Client: The target is the pyrroline-5-carboxylate reductase catalytic N-terminal domain-containing protein from Actinomycetes.

Target sequence: MRIGILGAGVMADALGTRWAAAGHELMVAGRTAEKAHALAQKWGGHAGDFREAAAFGDVVLIAVLYQGMSATLAEIGDALRGKPVIDCNNPVEVDRFTLVTAPGRAMARDIQDATGGQVVKAFNLCHARVWEMAPPLFDGRRLAVPYCTDHPAAAAVARQLIGDVGGEPVPVGDLRHAHNLEAMAAIVISLLFGGRDPSTVFNLVDAHPPT

Starting nanobody, numbered sequentially: DVQLVESGGGLVQAGGSLRVSCAASGRTSRIILMGWFRQAPGKEREFVAAIDYFTNKTYYADSVKGRFTISRDSAKNTVYLQMNSLKPEDTAVYYCAAATPKGYDKFLRNGGADYWGQGTQVTVSS

Computed backbone of the complex, before any changes:
């Protein structure tokens, strides 16, 4: 399918590289035209401005940092209305590692409300370099990618795109759960910034003794 | 479809402080920027301050920077303007204003807003 990619940073590179390899047609936009052109050339895809990339996609990945969200949404106008939109953003300030959103609100919800897009929260819980592994296997299993959305059609698109990067799509509910995913990311980022070993973060242990 | 209602204006002596507030209601889901413009007698309406809904970044006109603080109630669609060290030249009708993505650049460039309140008078006496 056609994938519009808004942003030319590390997440856009990691996911776009996998999606290009899977045969999807891509158009990327970024604040730095050089970075966008370099990614497009790497993928055999297209570079454009934010409006062009948003209009191009059957699905759009929002990979800009939260600091640039309002300006990006202003530039794209109505181009996201009714489209599947994948939001991988973490609205986490780096001073206190807290969410910048209103209590109980998810940035994914705010994006959906502002744009009319069919937003899916996905790809927000691991570092972009994980998708450079081909495939990202842990104990012989594909890495779970939790996702949530209000829209069954957008869910189907997300499952395909998660599968295409070698992840295991795991539905966690409607978009109300995006706040939970963003809050988890705030804690994970805080722990990793403090130098914790990623392999020991959020380990769930079996409380039953082995027999 | 969006209603903006200001409150908290009044008369204050120079050097004093006032806090004005604006409650938004109706179809507010597309608002990404809220803030304040003001209009003094015989002058054009001018930008004062704004707060970005996604980032909480604040913007100020040079004439009020360091004296005015815009904030948002995270639980409500309400913005506040704390006006300290008030001067007689701050006397104006203060209008609450809001922008959707469409009006974002216009708002920050002192070109107006998508939605307006009715205004609240602020008078600073010497």
């Amino acid at each position: 399918m056609r994938i519009g990619i808004l942003g030319a940073g590390v997440m856009a590179d990691a996911l776009g590289t996998r999606w290009a390899a899977a045969g999807h047609e891509l158009m990327v936009a970024g604040r730095t035209a050089e970075k966008a052109h370099a990614l497009a050339q790497k993928w055999g895809g297209h570079a454009g401005d934010f409006r062009e990339a948003a209009a191009f996609g059957d699905v759009v990945l929002i990979a800009v940092l939260y600091q640039g969200m309002s300006a990006t949404l202003a530039e794209i106008g109505d181009a996201l209305r009714g489209k599947p939109v994948i939001d991988c953003n973490n609205p986490v300030e780096v001073d206190r590692f807290t969410l910048v959103t209103a209590p109980g609100r998810a940035m994914a919800r705010d994006i959906q409300d502002a744009t009319g897009g069919q937003v899916v929260k996905a790809f927000n819980l691991c570092h972009a370099r994980v998708w450079e592994m081909a495939p990202p296997l842990f104990d012989g299993r594909r890495l779970a990618v939790p996702y949530c959305t209000d829209h069954p059609a957008a869910a189907a698109v997300a499952r395909q795109l998660i599968g295409d990067v070698g992840g295991e799509p795991v539905p966690v509910g409607d978009l109300r759960h995006a706040h939970n995913l963003e809050a988890m990311a705030a804690i994970v980022i805080s722990l990793l910034f403090g130098g914790r070993d990623p392999s020991t973060v959020f380990n769930l242990v079996d409380a039953h003794p082995p027999t | 479809d969006v209603q903006l209602v200001e409150s908290g204006g009044g008369l204050v002596q120079a050097g004093g402080s006032l806090r004005v507030s604006c409650a938004a209601s109706g179809r507010t889901s597309r608002i990404i920027l809220m803030g304040w413009f003001r209009q003094a007698p015989g002058k054009e309406r001018e930008f004062v301050a704004a707060i970005d809904y996604f980032t909480n970044k604040t913007y100020y006109a040079d004439s009020v920077k360091g004296r005015f603080t815009i904030s948002r109630d995270s639980a409500k669609n309400t913005v506040y303007l704390q006006m300290n060290s008030l001067k007689p030249e701050d006397t104006a009708v203060y209008y609450c204003a809001a922008a959707t993505p469409k009006g974002y650049d216009k708002f920050l460039r002192n070109g107006g807003a998508d939605y307006w309140g009715q205004g609240t008078q602020v008078t600073v006496s010497s």

Consultant: All structures and outcomes here are computed, and none are measured.

Client: The first step swaps binder Phe54 to Leu in CDR2. The ring touches target Met69, Ser70, Leu73, Met107, Asp110 and Ile111. How does the swap compare?

Consultant: It probably outperforms the start and becomes the current lead. Leucine keeps only Met69, while binder Pro101 gains target Ala114. A smaller hydrophobe may let neighboring loops settle differently.

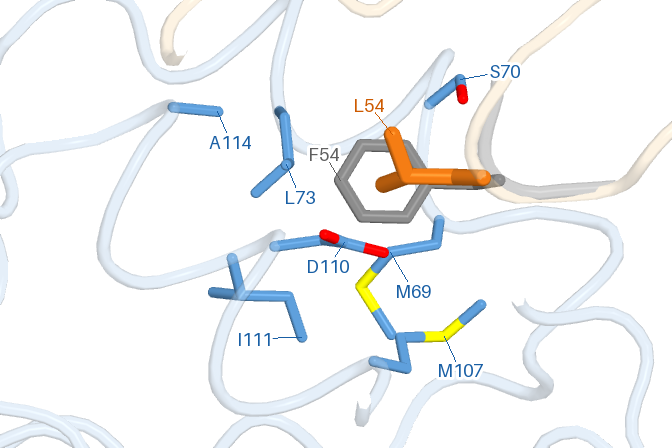
Phe54 to Leu near Met69, Leu73 and Met107, with the old side chain gray, the new orange and target residues blue. Only one of the repeated predictions is pictured each time, with dashes for its possible hydrogen bonds; the description keeps to bonds found in a majority of the models.

Client: Would Thr55 to Ser with Pro101 to Val give me a better binder? Thr55 rests on target Gln67, and Pro101, in CDR3, on Leu73 and Ala114.

Consultant: Yes, by prediction, and both carry forward. Ser55 keeps Gln67, Val101 keeps Leu73, and Leu54 adds target Ser70 and Asp110. Binder Arg30 loses its salt bridge to Asp78 and hydrogen bond to Ala114. Better hydrophobic seating may compensate, though neither swap is isolated.

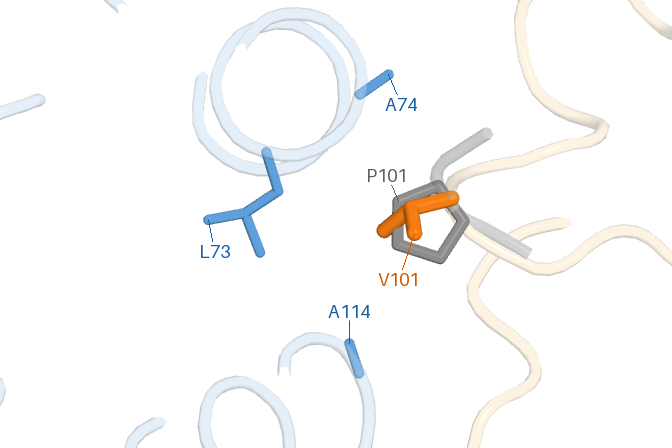
Pro101 to Val, with target Leu73, Ala74 and Ala114.

Client: Is Ser29 to Tyr deleterious? This CDR1 serine touches target Asp113.

Consultant: Yes, it is predicted to be, so Ser29 stays. Tyrosine still meets Asp113, and the contacts don't explain the decline.

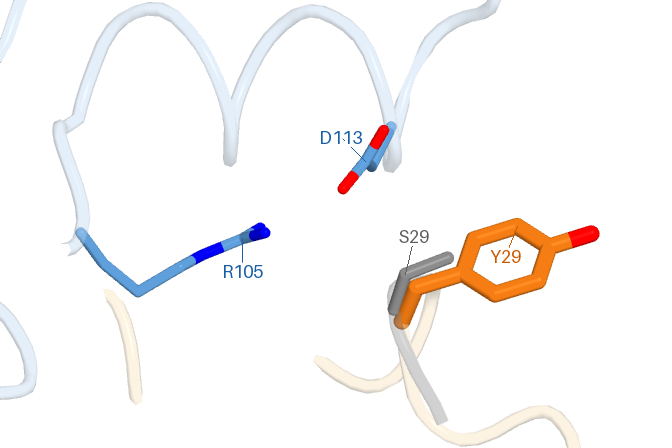
Ser29 to Tyr, with target Arg105 and Asp113.

Client: Evaluate Ile32 to Trp, Leu54 to Thr and Ser55 to Met. On the target, CDR1's Ile32 touches Ser70, Leu54 meets Met69, Ser70 and Asp110, and Ser55 touches Gln67.

Consultant: They probably fall far below the current lead. No reliable binding arrangement emerges. Added bulk at 32 or 55 could crowd the site, and threonine offers less hydrophobic surface.

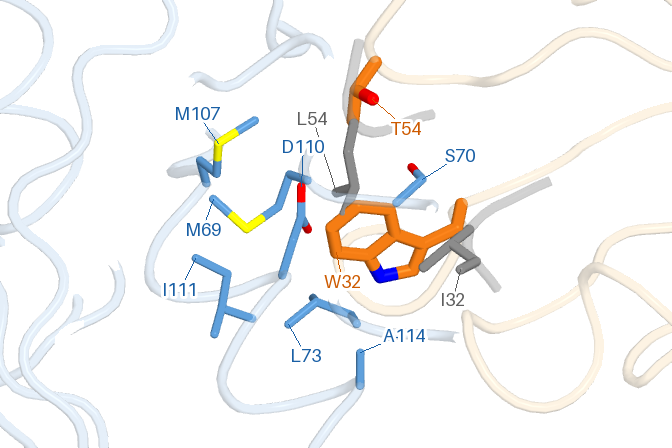
Leu54 to Thr and Ile32 to Trp, around target Met69, Ser70 and Leu73.

Client: Would Ser29 to Lys, Asn56 to Tyr and Asp105 to Asn improve things? Ser29 touches target Asp113, Asn56 hydrogen-bonds to Val100's backbone, and Asp105 has no stable partner.

Consultant: Yes, a better binder is predicted, and this becomes the current lead. Lys29 lies against Asp113, Tyr56 rests on Val100, Asn105 grazes Ala74, and binder Lys57 gains packing against Gln67. A more positive binder may suit the target's nearby aspartates, but no single swap can take the credit.

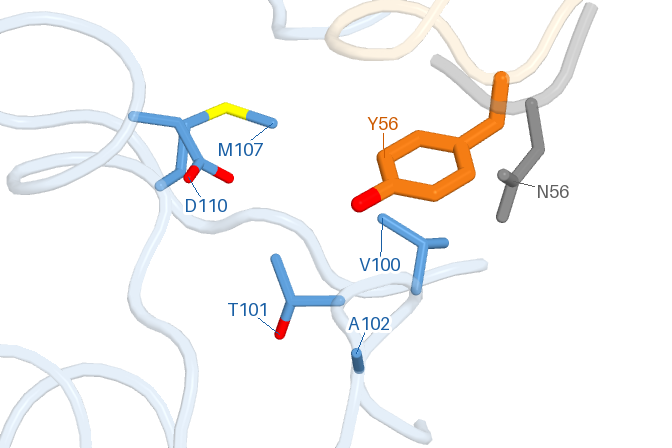
Asn56 to Tyr, beside target Val100, Thr101 and Ala102.

Client: Are Ile32 to Gly, Leu54 to Ala and Tyr56 to Phe harmful? Ile32 and Leu54 share target Ser70, Leu54 also meets Met69 and Asp110, and Tyr56 covers Val100.

Consultant: Yes, severely, according to the prediction. The binder has no convincing placement. Trimming two hydrophobic side chains plausibly hollows out the interface, and the lost tyrosine hydroxyl can't be judged separately.

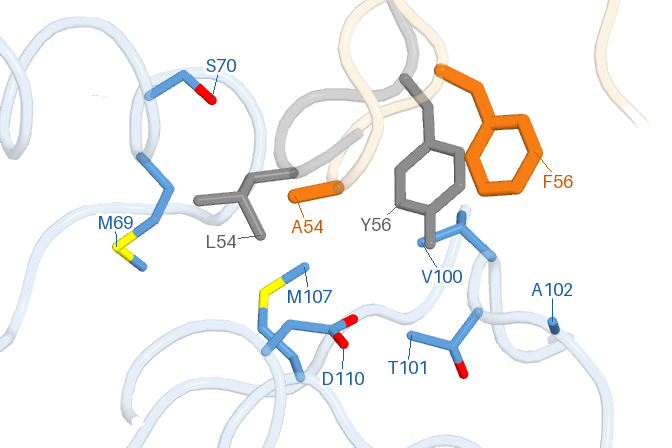
Leu54 to Ala and Tyr56 to Phe, overlaid on the earlier pose near target Met69, Ser70 and Val100.

Client: How do Lys29 to Ser, Leu54 to Thr and Val101 to Ile compare? They currently meet target Asp113, the Met69 patch and Leu73, respectively.

Consultant: They probably underperform by a wide margin. The complex is again too uncertain to read. Both Thr54 variants fare badly, suggesting that a short polar residue suits this patch poorly, though each has companion swaps.

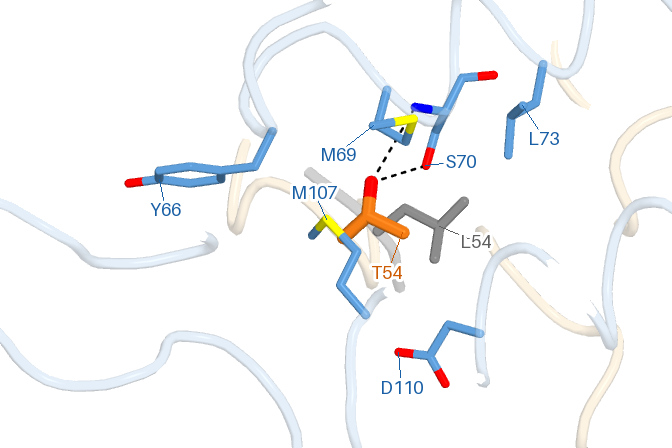
Leu54 to Thr, among target Met69, Ser70, Leu73 and Met107.

Client: Would ordering Asp52 to Gly, Ser55 to Tyr and Val101 to Ser pay off? CDR2's Asp52 hydrogen-bonds to target Ser70, Ser55 touches Gln67, and Val101 touches Leu73.

Consultant: No, a much worse binder is expected. It finds no dependable docking position. Glycine cannot make that side-chain bond, tyrosine may crowd the loop, and serine is a poor partner for leucine.

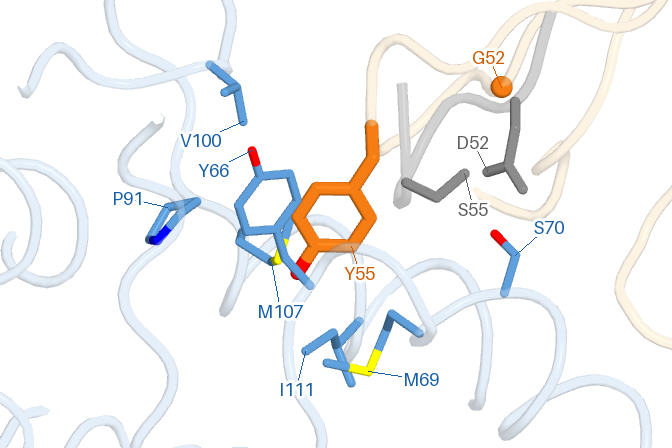
Ser55 to Tyr and Asp52 to Gly, overlaid on the earlier pose near target Tyr66, Met69 and Ser70.

Client: Is Lys57 to Thr with Tyr104 to Phe deleterious? Lys57 lies along target Gln67 and hydrogen-bonds to its backbone, while CDR3's Tyr104 covers Ser70, Ala71 and Ala74.

Consultant: Yes, the predicted loss is large. Phe104 keeps those partners and Ser55 gains target Tyr66, but Thr57 has no lasting contact. Losing lysine's reach to Gln67 is a likely cause, although the missing tyrosine hydroxyl may also matter.

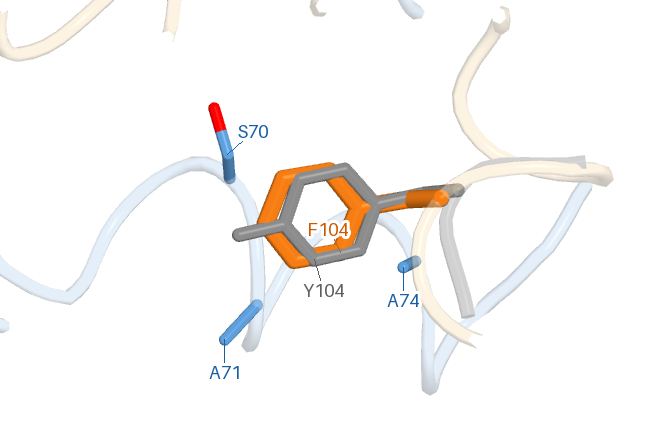
Tyr104 to Phe, against target Ser70, Ala71 and Ala74.

Client: Evaluate Asp52 to Ala alone, at the residue that hydrogen-bonds to target Ser70.

Consultant: It probably trails the current lead badly. No trustworthy complex is modelled. Since nothing else changes, this points to the aspartate as an anchor, presumably through its carboxylate accepting that bond.

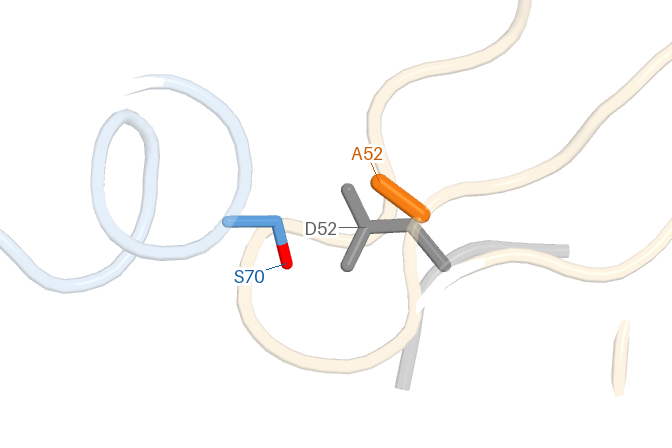
Asp52 to Ala, with target Ser70.

Client: Would Leu54 to Phe with Tyr56 to Asn give me a better binder? Leucine meets target Met69, Ser70 and Asp110, and tyrosine meets Val100.

Consultant: No, a roughly equivalent one is predicted, so the current lead stays. Phe54 adds Leu73, Met107, Ile111 and Ala114, and Asn56 regains its bond to Val100's backbone. Binder Ser74 picks up Ala102, while Lys57 loses its packing on Gln67. Leucine's earlier advantage seems to depend on its neighbors.

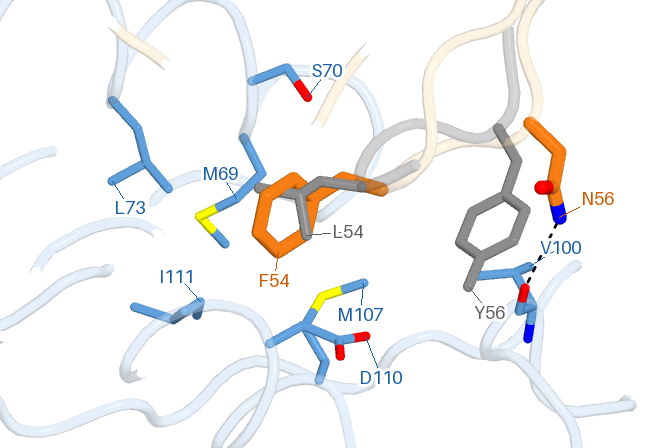
Leu54 to Phe and Tyr56 to Asn, near target Met69, Met107 and Val100.

Client: Are Leu54 to Ile, Lys57 to Thr and Val101 to Ile detrimental? Their present target partners are the Met69 patch, Gln67 and Leu73.

Consultant: Yes, they are predicted to weaken binding. Ile54 trades Ser70 and Asp110 for Met107, Thr57 only brushes Gln67, and Ile101 adds Gly77. Tyr56 gains a bond to target Ala102's backbone, but Ile32 leaves Ser70, and binder Arg72 approaches target Arg105. Looser packing around Ser70 and charge repulsion may outweigh the gains.

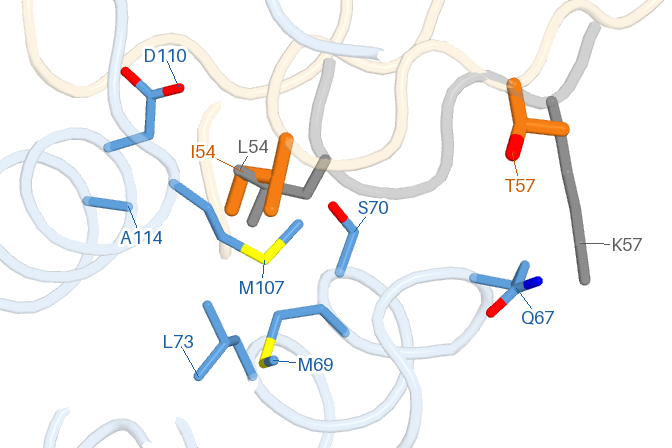
Leu54 to Ile and Lys57 to Thr, near target Gln67, Met69 and Met107.

Client: Assess Lys29 to Gly, Asp52 to Glu and Ser55 to Asp. Lys29 touches target Asp113, Asp52 bonds to Ser70, and Ser55 touches Gln67.

Consultant: They probably do far worse than the current lead. Asp55 gains backbone hydrogen bonds to target Gly68 and Met69, but Gly29 only skims the target, and Glu52 touches Ser70 without bonding. Leu54's backbone bonds there instead. Glutamate may be too long for aspartate's role, and the added negative charge may also hurt.

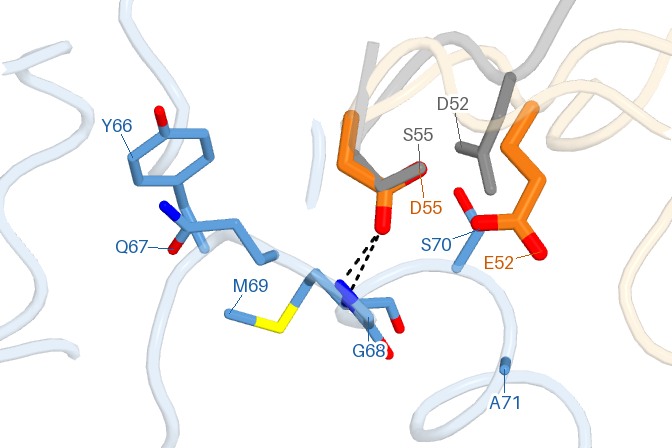
Ser55 to Asp and Asp52 to Glu, along target Tyr66 to Ala71.

Client: Would Ile32 to Val with Leu54 to Ile be an improvement? Both touch target Ser70, and Leu54 also meets Met69 and Asp110.

Consultant: No, a worse binder is expected. Val32 makes only glancing contact with Ser70 and Ala114, and Lys57 loses its packing on Gln67. Ile54 again meets Met69 and Met107, with binder Arg72 near target Arg105. That repetition suggests isoleucine's branching close to the backbone shifts the fit unfavorably.

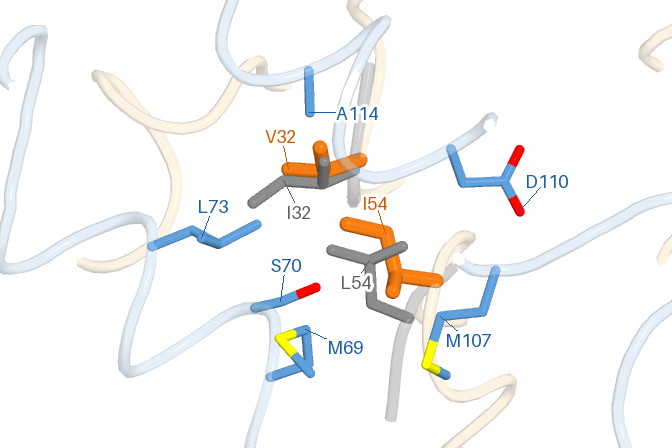
Leu54 to Ile and Ile32 to Val, near target Met69, Ser70 and Met107.

Client: Is Val101 to Asn deleterious? The valine rests on target Leu73.

Consultant: Yes, in the prediction. Asparagine still touches Leu73 and adds hydrogen bonds to the backbones of Leu73 and Gly77. Those bonds may not repay the cost of stripping water from an amide beside a hydrophobic side chain.

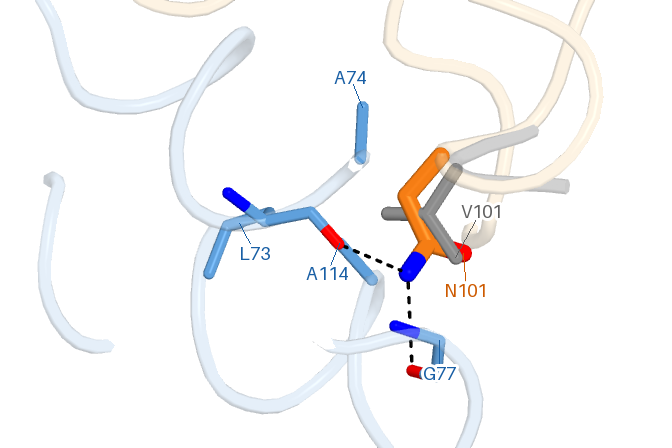
Val101 to Asn, with target Leu73, Ala74 and Gly77.

Client: Evaluate Ile32 to Lys, Asp52 to Glu and Leu54 to Asp. All three contact target Ser70, with Leu54 also on Met69 and Asp110.

Consultant: They probably underperform heavily. No credible bound structure results. Charges replace two hydrophobes, Asp54 could repel target Asp110, and the anchoring aspartate is lengthened.

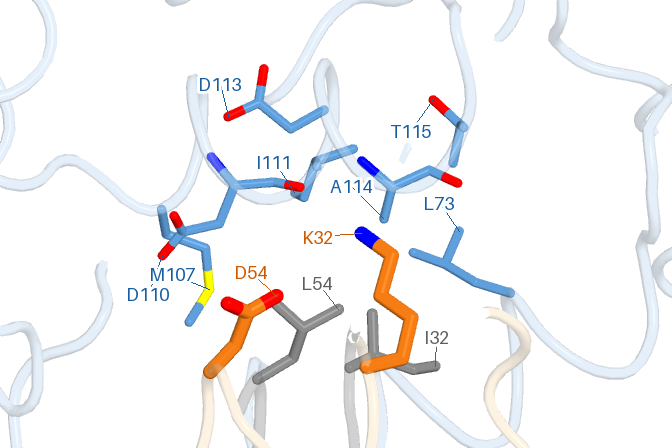
Leu54 to Asp and Ile32 to Lys, overlaid on the earlier pose near target Leu73, Met107 and Asp110.

Client: Which design is best overall?

Consultant: The current lead, predicted to be far better than the start, with a confidently modelled interface. It carries Ser29 to Lys, Phe54 to Leu, Thr55 to Ser, Asn56 to Tyr, Pro101 to Val and Asp105 to Asn.

Final sequence: DVQLVESGGGLVQAGGSLRVSCAASGRTKRIILMGWFRQAPGKEREFVAAIDYLSYKTYYADSVKGRFTISRDSAKNTVYLQMNSLKPEDTAVYYCAAATVKGYNKFLRNGGADYWGQGTQVTVSS

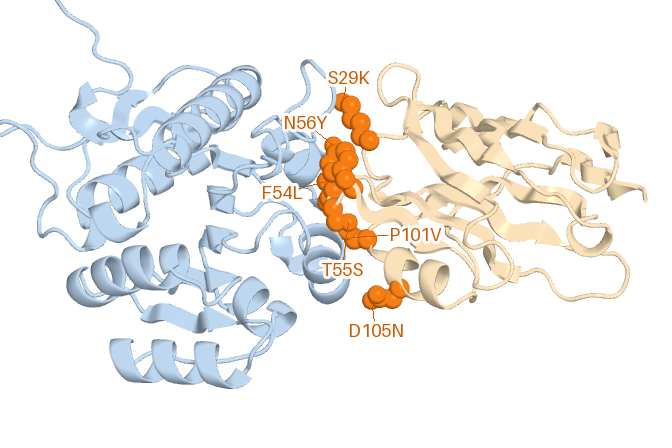
The final complex, with the target pale blue, the binder pale orange and side chains differing from the start as orange spheres.

Client: What does this target want from a binder?

Consultant: The predictions favor a snug fit around target Ser70, with Asp52 hydrogen-bonding to it and Ile32 and Tyr104 packed alongside. They favor leucine at 54 against Met69, or phenylalanine in some settings, and hydrophobic valine at 101 against Leu73. At the edges, they lean toward small Ser55 and long Lys57 at Gln67, Tyr56 on Val100 and Lys29 near Asp113, although that evidence comes from combined swaps.

They argue against Ala52, Tyr29 and Asn101 individually. Less directly, they disfavor other replacements at 32 or 52, isoleucine or short or charged residues at 54, bulk at 55 and threonine at 57. Extra hydrogen bonds alone do not ensure better predicted binding.